# Mutations at the interface of a nanobody and a polyketide cyclase family protein

The surface covered by the nanobody combined helices bearing hydrophobic and small polar side chains with loops rich in charged residues, glycine and proline. It belonged to a Pseudonocardiaceae protein annotated as polyketide cyclase / dehydrase and lipid transport.

Target sequence: MTILAACSTRGHDILPDVTPALDIVDETFLAVPASTVAAVFAEPASWTSYWPDLVLEVYTDRGDKGLRWTVRGALVGTMEVWLEPVLDGTLLHYFLRATPADATGQPLPLRPKDVRREFDRRARAAKAIALGLKGILEDGRPPGEPPRTADEGTR

Starting nanobody: QVQLQESGGGLVQPGGSLRLSCAASGFTIFVYTVSWVRQAPGEGREWVSDIRGPRGKTFYADSVKGRFTIARDNVKNTLYLLMDSLKSDDTAVYYCARPGGVLSPVGMENLDHWGQGTQVTVSS

Residues are numbered sequentially along each chain, without an antibody numbering scheme. All structures and effects on binding were computed rather than measured. Each variant was made by mutating the current lead, the best nanobody up to that point, and was compared with it.

## G101S

G101 in CDR3 only grazed target S49. Serine produced a predicted gain and was carried forward. It formed a hydrogen bond to S49, probably giving the loop an anchor that glycine lacked.

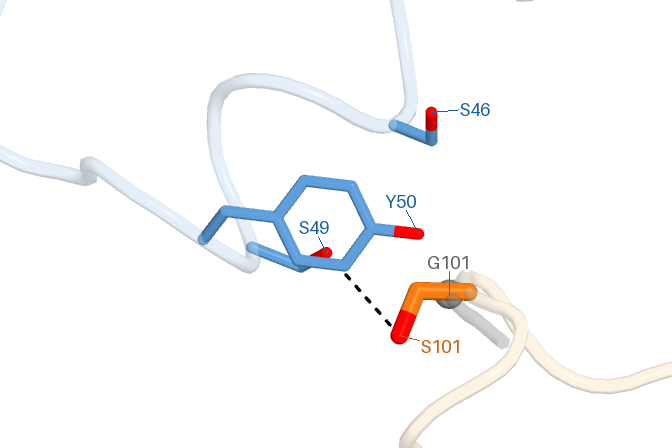
G101S near target S46, S49 and Y50, with the old residue gray, the new one orange and the target's residues blue. Dashes in these pictures mark polar contacts in a single prediction; the text counts only contacts that most of the models share.

## K57Q

In the current lead, K57 of CDR2 lightly touched target D139 and G140. Glutamine caused a large predicted loss and was not kept. The complex could not be modelled reliably, but the missing positive charge may have mattered beside an acidic residue.

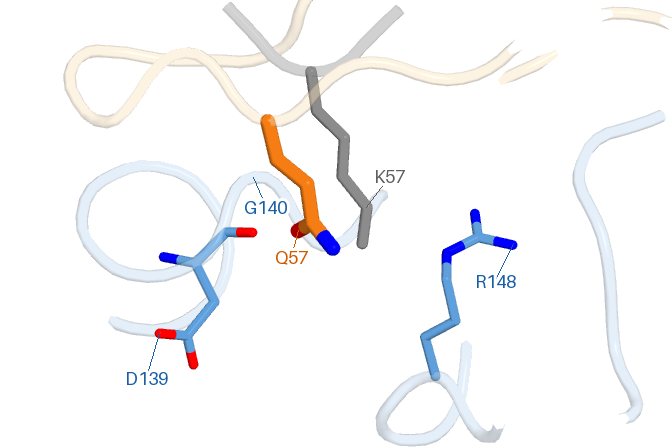
K57Q with target D139, G140 and R148.

## K57E

The same lysine, beside target D139 and G140, was changed to glutamate. The predicted loss was again large, and lysine stayed. No dependable binding mode emerged, consistent with a preference for positive charge here.

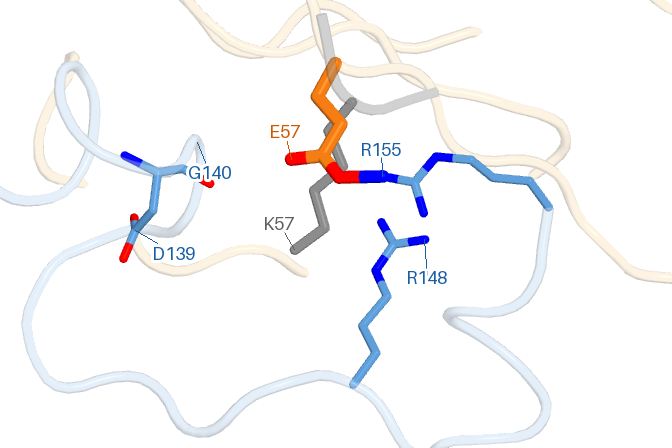
K57E with target D139, G140, R148 and R155.

## K57R

Arginine next replaced K57 at its light contact with target D139 and G140. A predicted gain made this variant the current lead. R57 hydrogen-bonded to the D139 backbone and lay against G140. Its guanidinium group kept the charge while offering more hydrogen-bond donors, apparently outweighing repulsion from nearby target R141.

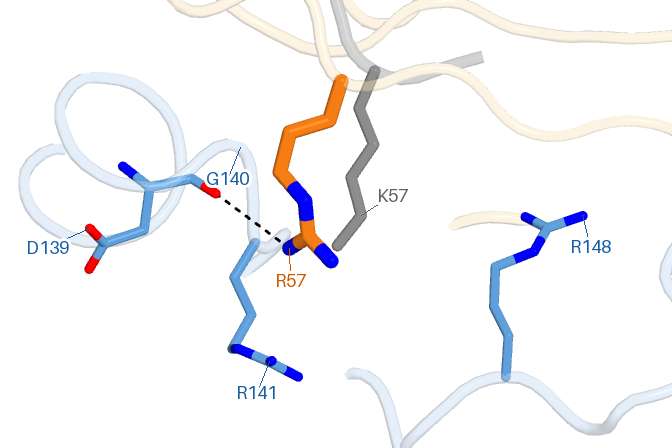
K57R with target D139, G140, R141 and R148.

## F30Y and T33A

In CDR1, F30 rested on target T36, while T33 brushed target I136 and P142. Mutating both gave a predicted loss, and neither change was kept. Y30 still met T36, A33 had no stable partner, and the nanobody shifted, bringing its V102 against target L133. Either mutation could have disturbed the fit.

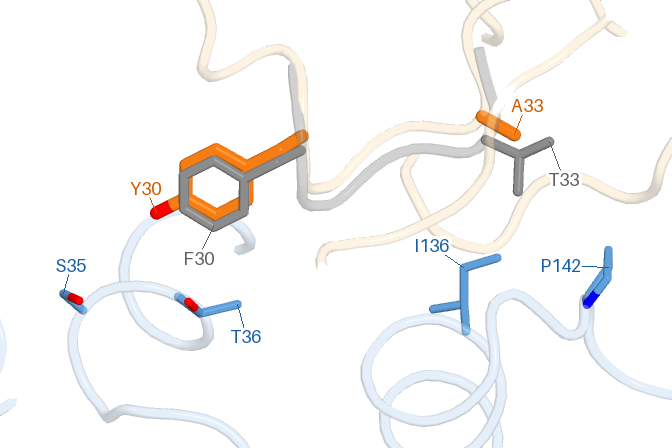
F30Y and T33A with target S35, T36, I136 and P142.

## G53M and S101T

G53 in CDR2 skimmed target I136, and binder S101 now lay against target Y50. The double mutation brought a large predicted loss and was dropped. With no reliable structure, crowding by either larger residue remained only a possible cause.

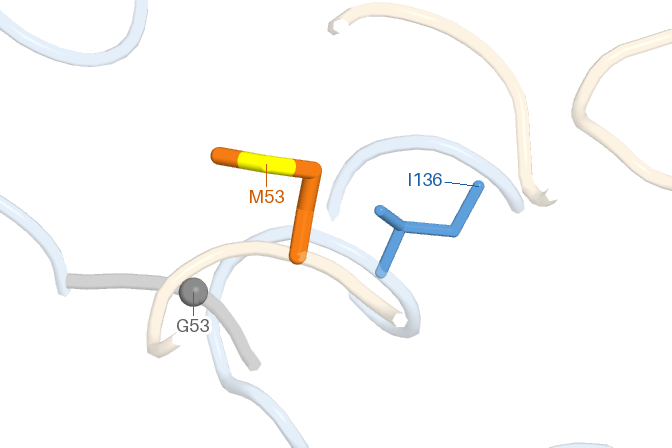
G53M with target I136.

## V31Q

V31 in CDR1 sat against target A39 and L137. Glutamine was rejected after a large predicted loss. Its contacts could not be established, but a longer, polar side chain probably suited this hydrophobic patch poorly.

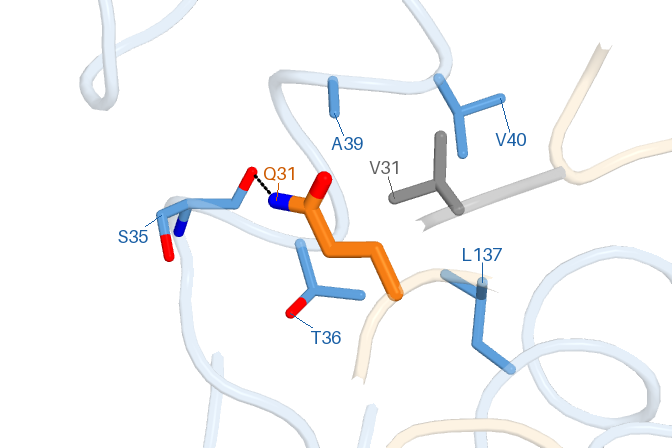
V31Q with target S35, T36, A39, V40 and L137.

## F30K and R55K

Lysines replaced F30, which contacted target T36, and R55 of CDR2, which contacted target E138 and D139. The pair yielded a predicted gain and entered the current lead. K30 kept the T36 contact and added a hydrogen bond, while K55 retained D139. Elsewhere, binder F59 met target E152, and binder S101 regained its bond to target S49. Lysine may complement the T36 hydroxyl better than phenylalanine, although neither mutation could be credited alone.

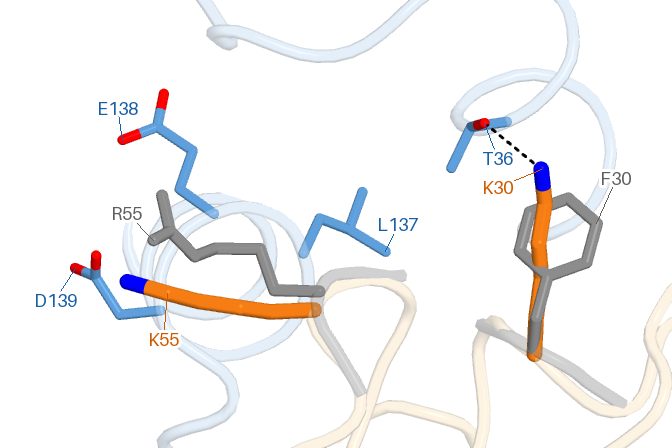
F30K and R55K with target T36, L137, E138 and D139.

## S101Q

Binder S101, hydrogen-bonded to target S49, was lengthened to glutamine. A large predicted loss followed, so serine remained. The variant had no trustworthy placement, suggesting that this position had room only for a short side chain.

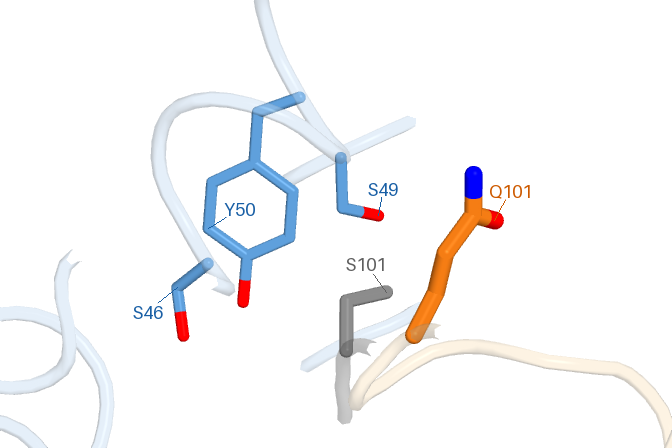
S101Q with target S46, S49 and Y50.

## R98Y and V102I

In CDR3, R98 formed a salt bridge with target E43, and V102 nestled against target V40 and I136. Together the mutations incurred a large predicted loss and were discarded. The modelled complex was uncertain. Tyrosine could not have preserved the salt bridge, but the larger isoleucine might also have contributed.

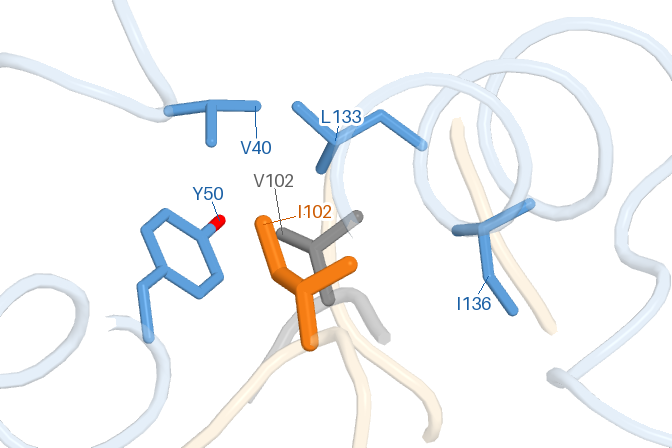
V102I with target V40, Y50, L133 and I136.

## G100P and M108I

Also in CDR3, G100 grazed target S46, whereas M108 had no persistent target contact. The pair was predicted to be roughly neutral and was not adopted. P100 lightly touched target S46 and S49, and I108 remained unengaged. Binder S101 traded its S49 hydrogen bond for contact with target Y50, and framework W47 parted from target G153. These changes may have roughly balanced.

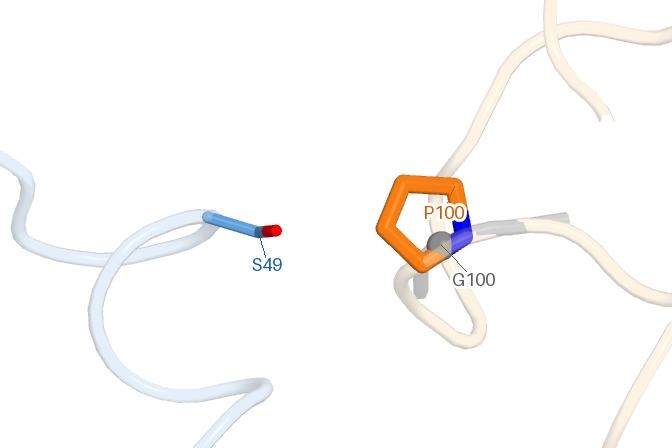
G100P with target S49.

## K30L

Binder K30 lay along target T36 and hydrogen-bonded to it. Leucine led to a predicted loss, leaving lysine in place. L30 scarcely reached T36, and binder W47 lost contact with target G153. The likely cost was a shorter side chain unable to form the hydrogen bond.

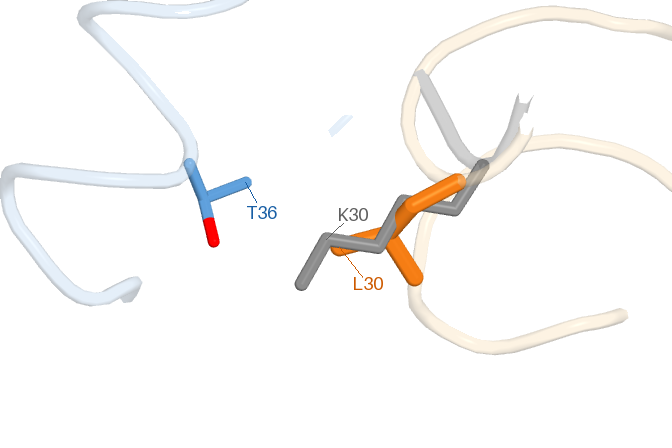
K30L with target T36.

## V102I

Binder V102, against target V40 and I136, was now mutated alone. The result was a predicted loss, and valine was retained. Isoleucine had the same partners, so the contacts did not explain the decline. Because the loss was smaller than in combination with R98Y, that mutation had probably carried its own cost.

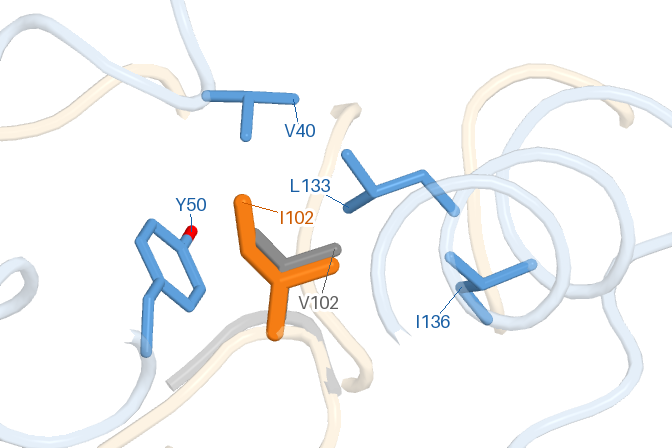
V102I with target V40, Y50, L133 and I136.

## K55N and S104L

Binder K55 rested against target D139, and S104 in CDR3 brushed target P142 and P143. This variant was set aside with a large predicted loss. It could not be positioned with confidence; lost charge near D139 and added bulk near the prolines were both plausible causes.

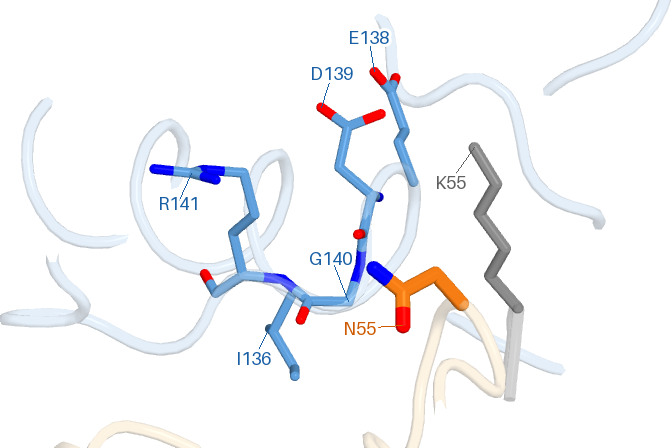
K55N, with the variant laid onto the earlier design's pose, beside target I136, E138, D139, G140 and R141.

## V31L

Binder V31 by now contacted target T36, A39 and L137. Leucine registered a predicted loss and was not kept. L31 lay against A39 and V40 instead, while binder T28 lost A39 and binder K30 lost its hold on T36. The longer side chain seemingly displaced its CDR1 neighbours.

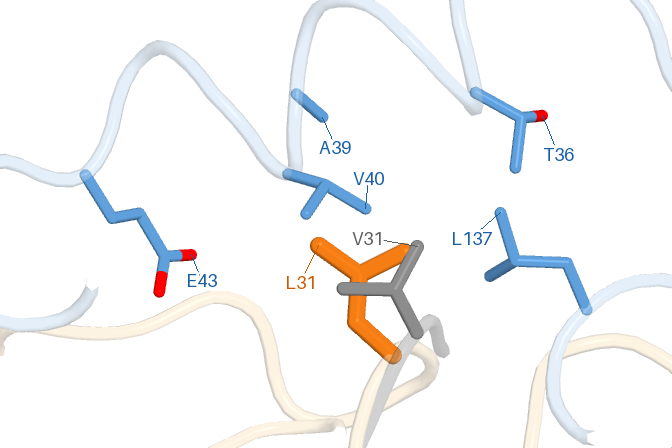
V31L with target T36, A39, V40, E43 and L137.

## R98H and S101H

Histidines replaced binder R98, salt-bridged to target E43, and binder S101, hydrogen-bonded to target S49. The pair showed a large predicted loss and was rejected. No reliable complex was obtained. Histidine, being mostly uncharged, was probably a poor partner for E43 and may also have been too bulky at position 101, but the two effects could not be separated.

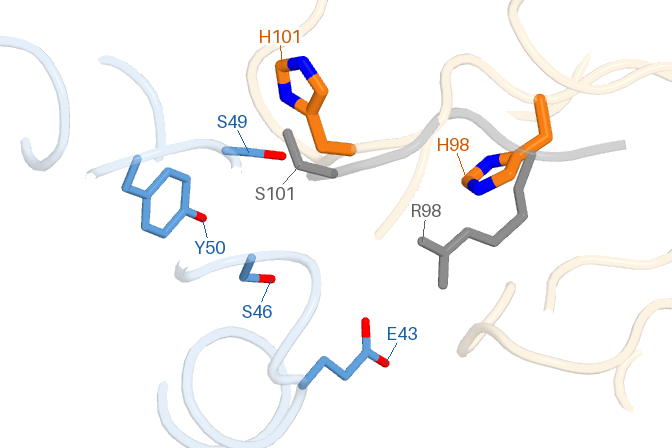
R98H and S101H with target E43, S46, S49 and Y50.

## V31I and R52H

This variant changed V31, against target T36, A39 and L137, together with R52 of CDR2. That arginine covered target G140 and P142 and formed a salt bridge with E145, close to the like charge of R155. A large predicted loss left the current lead unchanged. The nanobody shifted: I31 met target A39, V40 and L137, H52 only grazed target R141, and binder T28 and K30 again lost their partners. Both the missing salt bridge and the disturbed CDR1 may have contributed.

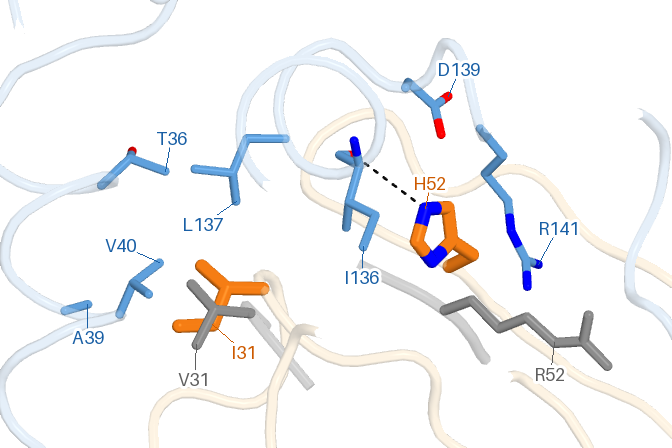
V31I and R52H with target T36, A39, V40, I136, L137, D139 and R141.

## G53K and S101H

Binder G53 made glancing contact with target I136, while binder S101 held its hydrogen bond to target S49. Replacing them with lysine and histidine resulted in a large predicted loss, and neither was retained. The structure was too uncertain to assign contacts. Either residue may have been too large, in keeping with the other variants that enlarged G53 or S101.

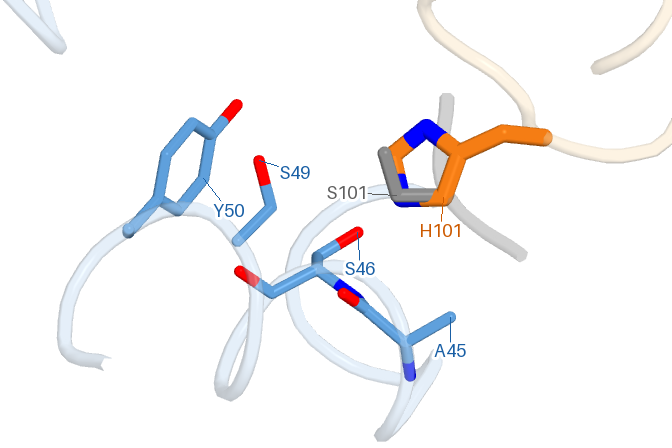
S101H with target A45, S46, S49 and Y50.

## The final nanobody

The best design carried G101S, K57R, F30K and R55K. It showed a large predicted gain over the starting nanobody, and its interface was modelled with confidence.

Final sequence: QVQLQESGGGLVQPGGSLRLSCAASGFTIKVYTVSWVRQAPGEGREWVSDIRGPKGRTFYADSVKGRFTIARDNVKNTLYLLMDSLKSDDTAVYYCARPGSVLSPVGMENLDHWGQGTQVTVSS

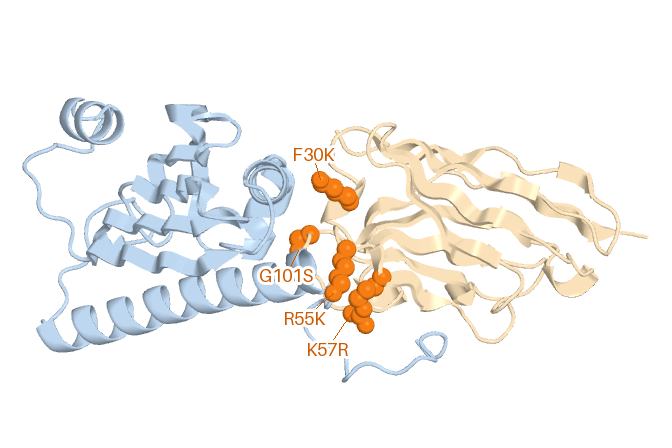
The final complex, with the target pale blue, the nanobody pale orange and the side chains that differ from the start as orange spheres.

## What this target wants from a binder

The predictions favored hydrophobic residues of closely matched size against the target's helices. Binder V31 lay on target T36, A39 and L137, and binder V102 on target V40 and I136. Binder L103, which was never varied, spanned target Y50, I129, G132, L133 and P143.

Around this core, they favored positive charge and hydrogen-bond donors. Binder R98 paired with target E43, and binder R52 and R57 with target E145, with R57 also bonding to the backbone of target D139 and G140. Binder K30 bonded to target T36, binder K55 lay against target D139, and the short binder S101 reached target S49.

The predictions argued against a neutral or acidic residue at binder position 57, leucine at 30, and side chains larger than valine at 31 and 102 or serine at 101. Replacing R52 or R98 and enlarging G53 or S104 also appeared unfavorable, although these mutations were tested only in combination with others.